# A helical minibinder against shikimate kinase

## The starting design and its site

The starting design was a helical minibinder of 91 residues that laid its second and third helices against a patch of strands, loops and helices on shikimate kinase from Verrucomicrobiales. All structures and outcomes described here were model predictions, not experimental results.

Target sequence: MAHGETFPSENIILIGFMGSGKSSVARDLSGALGYPVLDTDSLVVERAGKPIRKIFEDNGEEDFRDLETTILTELEQAGPRHRIIATGGGIIERPTNRDILKRMGFVVWLMASPGEILRRTAKNRERPLLNNEDPEGTINRLLEKRVEFYRDTAHQEIETDDLTFPEISTGIVESARYFFSS

Starting binder sequence: MSEVERKLAKKLYRFVLRKIGKGESDEKIYRQLLKIAVKFNEKEGGITPKDIRKIVQKLYRLYVKLQKLYEKGKLTKKIAEEEFKKALKKL

The predicted pose of the binder on its target:
Amino acid sequence: MAHGETFPSENIILIGFMGSGKSSVARDLSGALGYPVLDTDSLVVERAGKPIRKIFEDNGEEDFRDLETTILTELEQAGPRHRIIATGGGIIERPTNRDILKRMGFVVWLMASPGEILRRTAKNRERPLLNNEDPEGTINRLLEKRVEFYRDTAHQEIETDDLTFPEISTGIVESARYFFSS
Amino acid sequence: MSEVERKLAKKLYRFVLRKIGKGESDEKIYRQLLKIAVKFNEKEGGITPKDIRKIVQKLYRLYVKLQKLYEKGKLTKKIAEEEFKKALKKL
């Protein structure tokens, strides 16, 4: 466990595209482990004092990414914690963020097919990227951009299609036990 | 997928087939799959820890699928082999 650094955090970190089930799995994990849940999008909103849409309008995407990096840096610097951290779908686009995530805990990529993402997000009109003439094409383009970043960052990959959230959480809990053992 | 990884996948598949219908918890099945895979790799080598977790997760997912088919009275050896081949293709 000790590697000449501060005592490692035992965070379980969920990455993945919107609609992959990060929030639901985070709640199941919290119930199973007793760890609190943090959501990086919520933390960015709290820090900025305004919704993500307004951050983009006022200051652009790069400011949003700067806030994500700031939040991650602060979470890492807070010292050893046992937390479930659900992340925004684009947080892995920056190499710095990928490095912080990998150092901070056990990173799990929740994978869902584009069709399943579309099905899960169809009711939520608050997602501007999918509110267009070709939402499946939009999902495919974003996934193509992000897939290698998710893969590079993750310690574990989980195809979520055809699994219930408890079934997904079981695998995460057991794999995390092995990951954090020394 | 390497030859050693395919060998591990087949070993885990045989374990999966033995456990269908036995009533063991999902947690215990996952632990046993992981234990088998880790011990296999200690002996054979050539698989990263990340790839061990990936293969174990795939075979656990297969177990869950086959167990559900078994409970519905729909599982055959042919179906099990087809599902195993699908799982290998996605590695």
């Amino acid at each position: 466990m000790a590697h000449g650094e501060t005592f490692p955090s035992e965070n379980i970190i969920l990455i993945g595209f919107m609609g992959s089930g990060k929030s639901s799995v985070a709640r199941d994990l919290s119930g199973a482990l007793g760890y609190p849940v943090l959501d990086t999008d919520s933390l960015v909103v709290e820090r900025a004092g305004k919704p993500i849409r307004k951050i983009f309008e006022d200051n652009g995407e790069e400011d949003f990414r700067d806030l994500e990096t700031t939040i991650l840096t602060e979470l890492e610097q807070a010292g050893p914690r046992h937390r479930i951290i659900a992340t925004g779908g684009g947080i892995i686009e920056r190499p710095t963020n990928r490095d912080i995530l990998k150092r901070m805990g056990f990173v799990v990529w929740l994978m869902a097919s584009p069709g399943e993402i579309l099905r899960r997000t169809a009711k939520n009109r608050e997602r501007p990227l999918l509110n267009n003439e070709d939402p499946e094409g939009t999902i495919n383009r974003l996934l193509e951009k992000r897939v290698e970043f998710y893969r590079d960052t993750a310690h574990q990959e989980i195809e979520t299609d055809d699994l219930t959230f408890p079934e997904i959480s079981t695998g995460i809990v057991e794999s995390a036990r092995y990951f954090f053992s020394s | 997928m390497s030859e050693v990884e395919r060998k591990l996948a087949k070993k885990l598949y045989r374990f999966v087939l033995r456990k269908i219908g036995k009533g063991e918890s999902d947690e215990k099945i996952y632990r046993q799959l992981l234990k088998i895979a880790v011990k296999f790799n200690e002996k054979e080598g050539g698989i990263t820890p990340k790839d061990i977790r990936k293969i174990v997760q795939k075979l656990y997912r297969l177990y869950v699928k086959l167990q559900k088919l078994y409970e519905k009275g729909k599982l055959t050896k042919k179906i099990a082999e087809e599902e195993f081949k699908k799982a290998l293709k996605k590695l």

Throughout, residues numbered above 100 are the target's, and the rest are the binder's. Helix 2 faced the target's C-terminal helix, with Tyr30 against Gly171 and Glu174, Arg31 in a salt bridge with Glu174, and Leu34 on Tyr178. Asp26 lay near Glu167, and Glu27 rested on Thr170. Along helix 3, Lys50, Arg53 and Arg61 hydrogen-bonded to the target's backbone, while Lys54, Lys58, Arg61 and Lys68 paired with an acidic stretch comprising Glu157, Glu159, Asp162 and Glu167.

Each candidate was made from the best design so far, the incumbent, and compared with it.

## Helix 3 and the acidic stretch

The first candidate carried glutamate in place of Lys54 and asparagine in place of Gln57, and was expected to be a weaker binder. Lys54 had formed a salt bridge with the target's Glu157, and Gln57 had rested on Ile158. The candidate could not be placed reliably, so its contacts were unknown. Repulsion from Glu157 and a shorter reach toward Ile158 were both plausible causes.

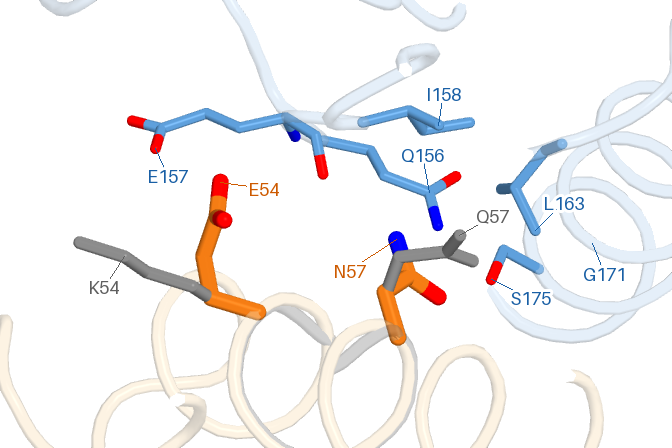
Glutamate in place of Lys54 and asparagine in place of Gln57, overlaid on the earlier pose near Glu157 and Ile158, with old side chains gray, new ones orange and target residues blue. Only one of the repeated predictions is pictured each time, with dashes for its possible hydrogen bonds; the text goes by what most predictions agree on, which may be fewer bonds.

Phenylalanine in place of Tyr60, together with lysine in place of Arg61, was predicted to impair binding. Tyr60 had only grazed Glu167 and Thr170, whereas Arg61 had bonded to the backbone of Glu159 and Asp161 and paired with the charges of Glu159 and Asp162. No dependable arrangement emerged, and the loss could not be assigned to either substitution.

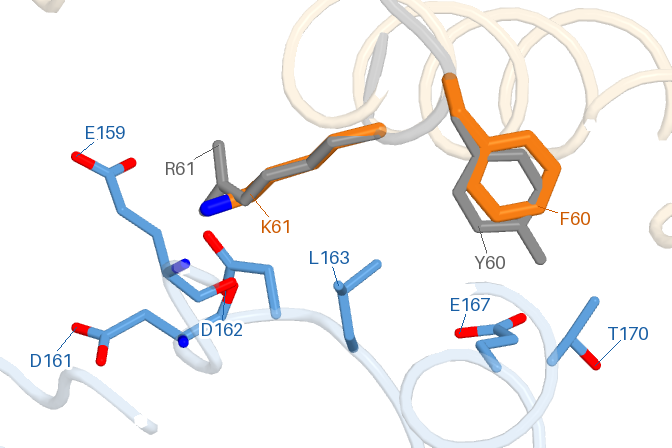
Phenylalanine in place of Tyr60 and lysine in place of Arg61, overlaid on the earlier pose near Glu159, Asp162 and Glu167.

Arginine in place of Lys68 left predicted affinity about the same. It kept the salt bridge to Glu167 and added a hydrogen bond to the backbone of Asp162, while Arg61 lost its bond to the backbone of Glu159. Either positive side chain appeared to serve, and the starting design remained the incumbent.

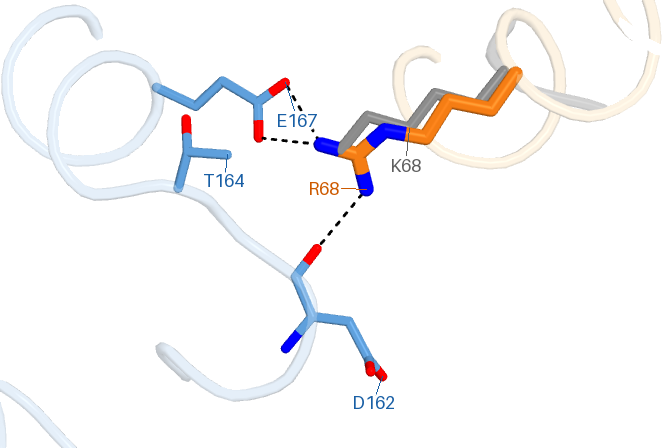
Arginine in place of Lys68, beside the target's Asp162, Thr164 and Glu167.

Tyrosine in place of Lys58 was expected to enhance affinity. The salt bridge with Glu159 gave way to packing against the same strand residue, and Glu27 lost its contact with Thr170. Because Arg61 already supplied a countercharge to Glu159, a broad ring may have been more useful here than another flexible cation. This candidate became the incumbent.

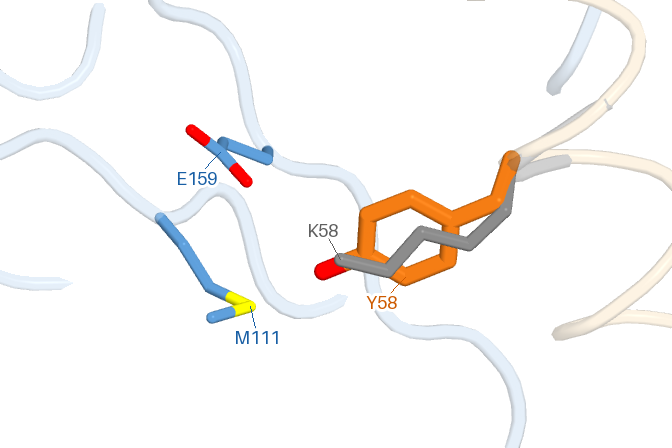
Tyrosine in place of Lys58, with the target's Met111 and Glu159.

## Contacts across the helical face

With leucine in place of both Val38 and Lys50, the next candidate was expected to be a much weaker binder. Val38, on helix 2, had lain against Tyr178, and Lys50 had hydrogen-bonded to the backbone of Arg151 and Ala154. Leucine's side chain cannot donate such bonds, and its extra bulk at position 38 might have crowded Tyr178. The complex was too uncertain to distinguish these explanations.

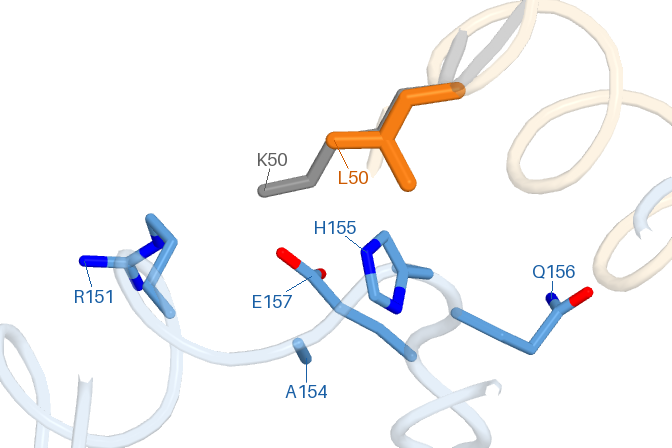
Leucine in place of Lys50, overlaid on the earlier pose near Arg151 and Ala154.

Arginine in place of Tyr30 and histidine in place of Lys90 were together predicted to impair binding severely. Tyr30 had covered Gly171 and Glu174 and bonded to Ser175, while Lys90 had reached from helix 4 to pair with Glu159. No convincing binding mode remained, perhaps through loss of the ring, the salt bridge or both.

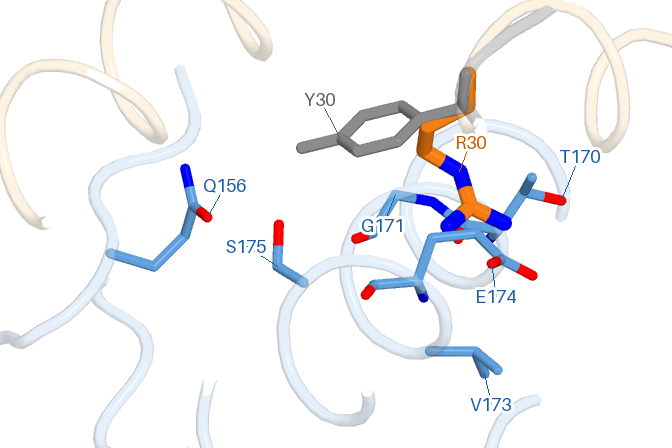
Arginine in place of Tyr30, overlaid on the earlier pose near Gly171, Glu174 and Ser175.

Histidine in place of Arg31 was expected to reduce affinity sharply. Although close to the like-charged Arg177, the arginine had lain along Glu174 and formed a salt bridge with it. The candidate's position on the target was unresolved, but histidine, shorter and mostly neutral, probably could not maintain that pairing.

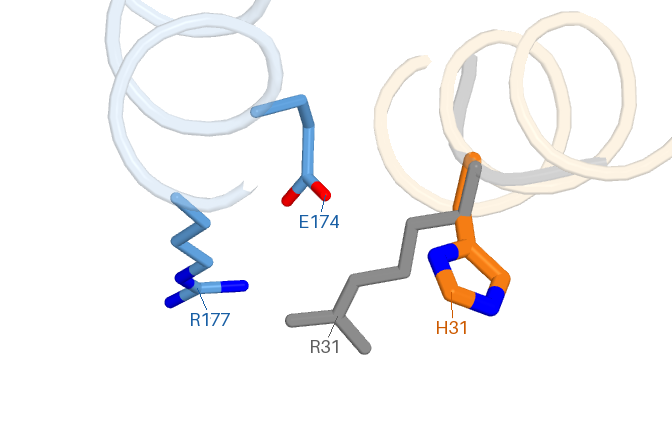
Histidine in place of Arg31, with the target's Glu174 and Arg177.

Glutamate in place of Gln32, combined with lysine in place of Arg61, was predicted to improve binding. Position 32, on helix 2, had no lasting target contact before or after. Lys61 kept the backbone bonds to Glu159 and Asp161, the salt bridge to Glu159 and the packing against Leu163, but no longer paired with Asp162 or packed against Glu159. These contacts did not explain the gain, and neither substitution could be credited alone. Both were carried forward.

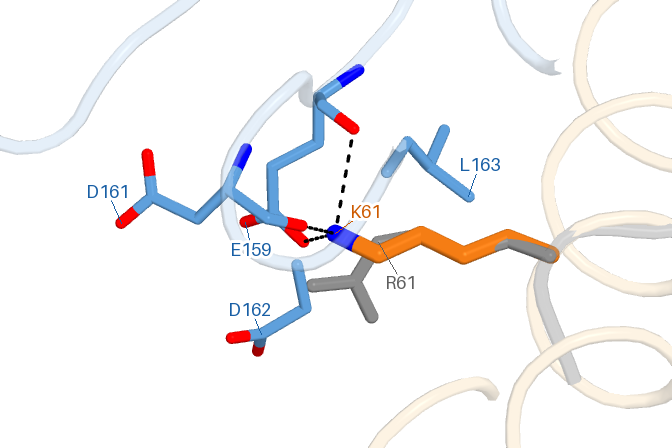
Lysine in place of Arg61, among the target's Glu159, Asp161, Asp162 and Leu163.

A weaker binder was expected from histidine in place of Lys68. The salt bridge to Glu167 disappeared, and histidine found no consistent partner. Given that arginine had been tolerated, this part of helix 3 seemed to need a long, positively charged side chain.

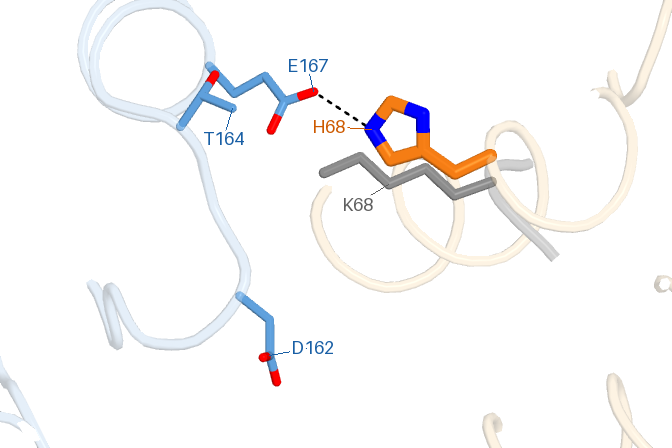
Histidine in place of Lys68, with the target's Asp162, Thr164 and Glu167.

Lysine in place of Arg31 and tyrosine in place of Val64 were expected to reduce affinity greatly. Arg31 had paired with Glu174, and Val64 had fitted against Leu163 and Glu167; the new contacts could not be established. Lysine preserved the charge but not arginine's reach or flat head group, and tyrosine may have been too large for the valine's site. Either could have been responsible.

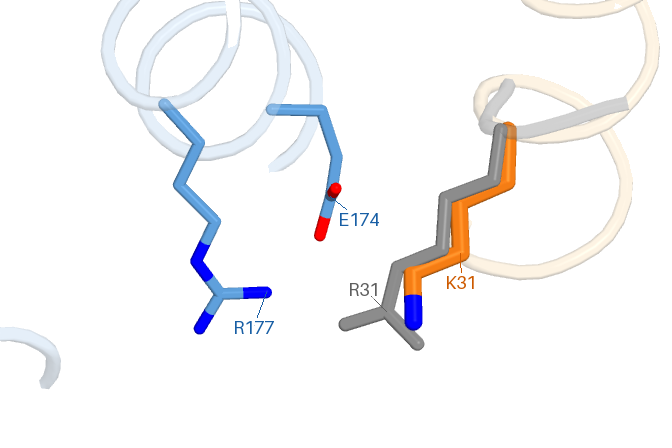
Lysine in place of Arg31, near the target's Glu174 and Arg177.

Glutamate in place of both Lys54 and Gln57 was predicted to impair binding heavily. In the incumbent, Lys54 only brushed Glu157, while Gln57 still lay on Ile158. The candidate settled into no reliable orientation. As in the first candidate, negative charge had been brought toward an acidic strand, making repulsion a reasonable inference.

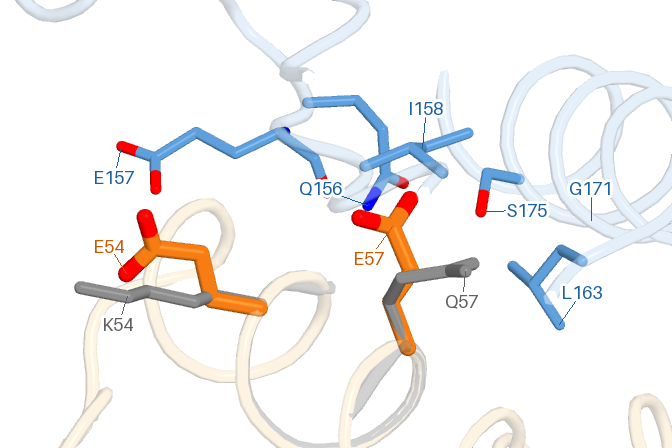
Glutamate in place of Lys54 and Gln57, overlaid on the earlier pose near Gln156, Glu157 and Ile158.

## Around the target's Glu167

Asparagine in place of Asp26 was expected to give a much stronger binder. The aspartate, on helix 2, had held a negative charge close to Glu167, whereas the similarly sized, neutral amide just skimmed Glu167 and Thr170. Elsewhere, Arg53 gained packing against His155 and a backbone hydrogen bond to Gln156, and Tyr30 exchanged its bond to Ser175 for packing. With so little direct contact at position 26, relief of repulsion was the likeliest explanation. This candidate became the incumbent.

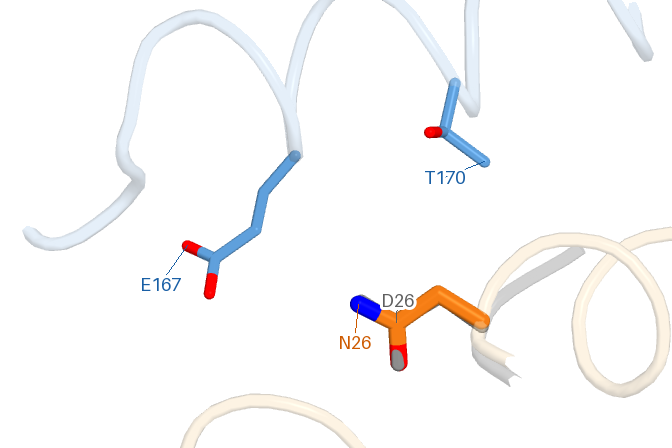
Asparagine in place of Asp26, facing the target's Glu167 and Thr170.

Tryptophan in place of Lys68 was predicted to impair binding drastically. It removed the charge that had paired with Glu167, and no trustworthy complex was obtained. The result agreed with the apparent need for a cation here, and the bulky ring may have added a steric penalty.

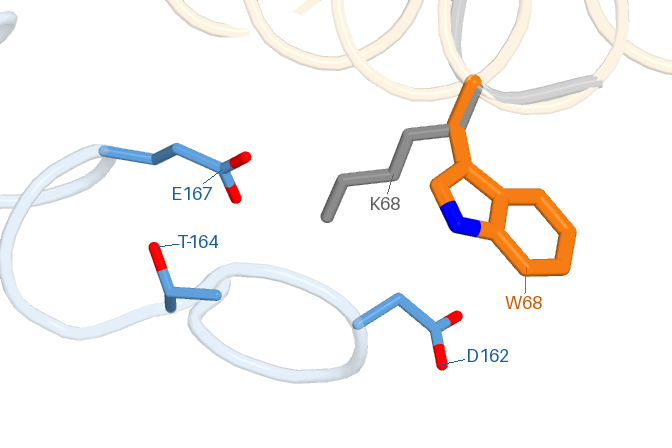
Tryptophan in place of Lys68, overlaid on the earlier pose near Asp162, Thr164 and Glu167.

Arginine in place of Asn26 made no appreciable difference to predicted binding. It lay more fully against Glu167 and Thr170, and Tyr60 gained contact with Thr170, while Arg53 lost contact with Tyr178. Position 26 thus seemed to benefit from shedding a negative charge, with no further reward for a positive one. Asn26 was retained.

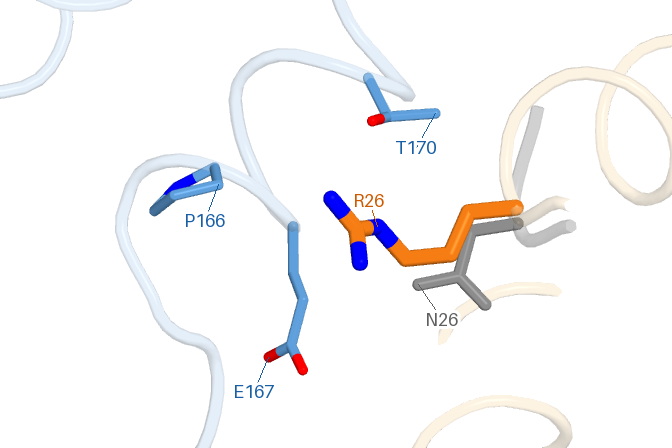
Arginine in place of Asn26, with the target's Pro166, Glu167 and Thr170.

## Helix 2 opposite the target's Glu174

With aspartate in place of Glu27, expected affinity was essentially unchanged. Glutamate had made only glancing contact with Thr170 and Glu174. Aspartate sat against Glu174, bringing like charges together, so added contact and repulsion may have offset each other. The substitution was not kept.

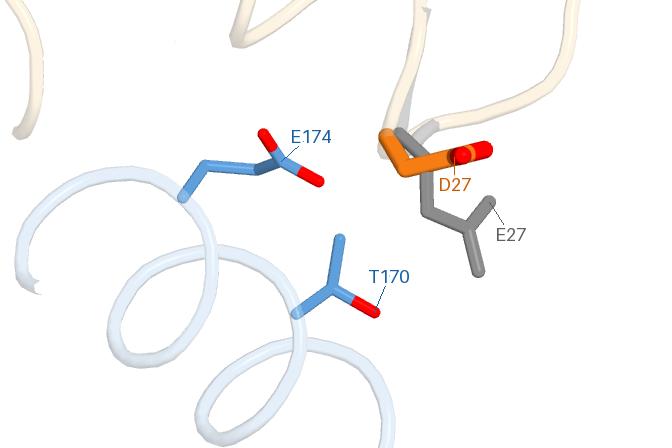
Aspartate in place of Glu27, beside the target's Thr170 and Glu174.

Histidine in place of Tyr30 was predicted neither to improve nor to impair binding. The smaller ring stayed on Glu174 but gave up Gly171 and Ser175. Tyr60 gained contact with Thr170, while Arg31 lost its packing against Glu174 and Lys54 its salt bridge to Glu157. The contacts did not explain why these losses cost so little, and the incumbent stood.

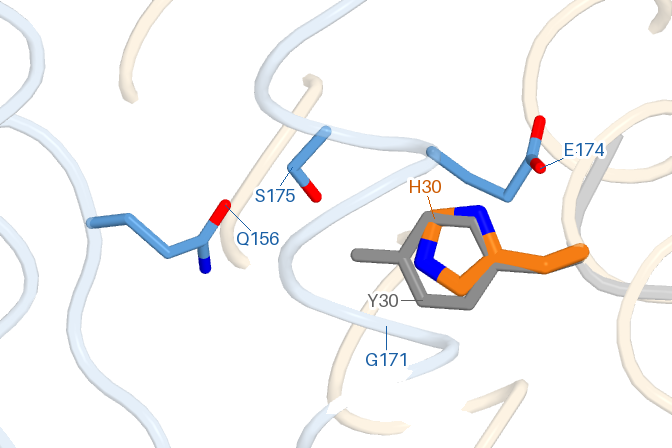
Histidine in place of Tyr30, with the target's Gly171, Glu174 and Ser175.

The candidate with phenylalanine in place of Tyr30 was expected to bind about as well as the incumbent. Its ring covered Gly171 and Glu174 but not Ser175, and the binder's Ile52 gained contact with Tyr178. The hydroxyl therefore appeared dispensable, although Tyr30 was retained.

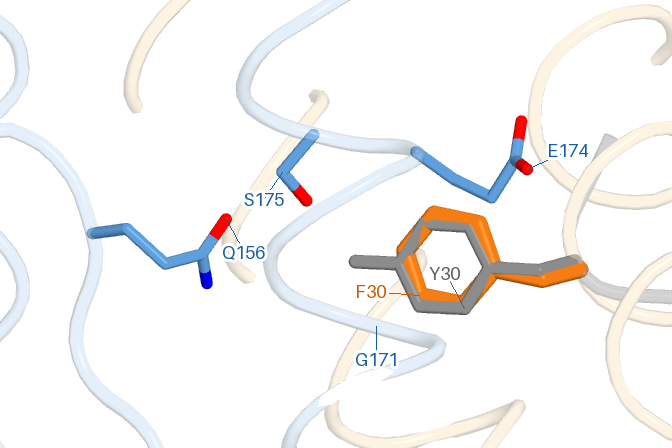
Phenylalanine in place of Tyr30, with the target's Gly171, Glu174 and Ser175.

## The interface as a whole

The best design carried asparagine in place of Asp26, glutamate in place of Gln32, tyrosine in place of Lys58 and lysine in place of Arg61. It was expected to be a much stronger binder than the starting design, and its interface was modelled with confidence.

Final binder sequence: MSEVERKLAKKLYRFVLRKIGKGESNEKIYRELLKIAVKFNEKEGGITPKDIRKIVQYLYKLYVKLQKLYEKGKLTKKIAEEEFKKALKKL

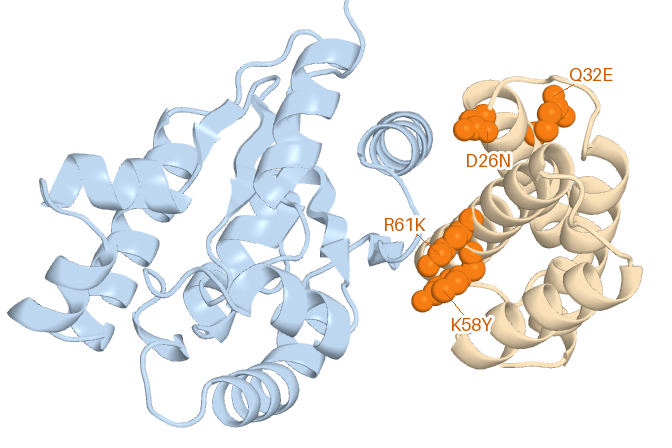
The whole final complex, with the target pale blue, the binder pale orange and side chains that differ from the start as orange spheres.

The predictions favored a binder that met the target's acidic residues with long, positive side chains, most clearly arginine at position 31 for Glu174 and lysine or arginine at 68 for Glu167. They also favored tyrosine at 58 against Glu159 and a non-acidic residue at 26, while tyrosine, phenylalanine or histidine could each provide the ring at 30. Lys50, Arg53 and Lys61 held the target's backbone, Lys54 and Lys90 added salt bridges, and Leu34, Val38, Gln57 and Val64 supplied packing, although none of these positions was changed alone.

The predictions disfavored aspartate at 26, histidine at 31, and histidine or tryptophan at 68. On the weaker evidence of paired substitutions, they also argued against acidic residues at 54 and 57, a bulky ring at 64, and loss of the hydrogen-bond donor at 50.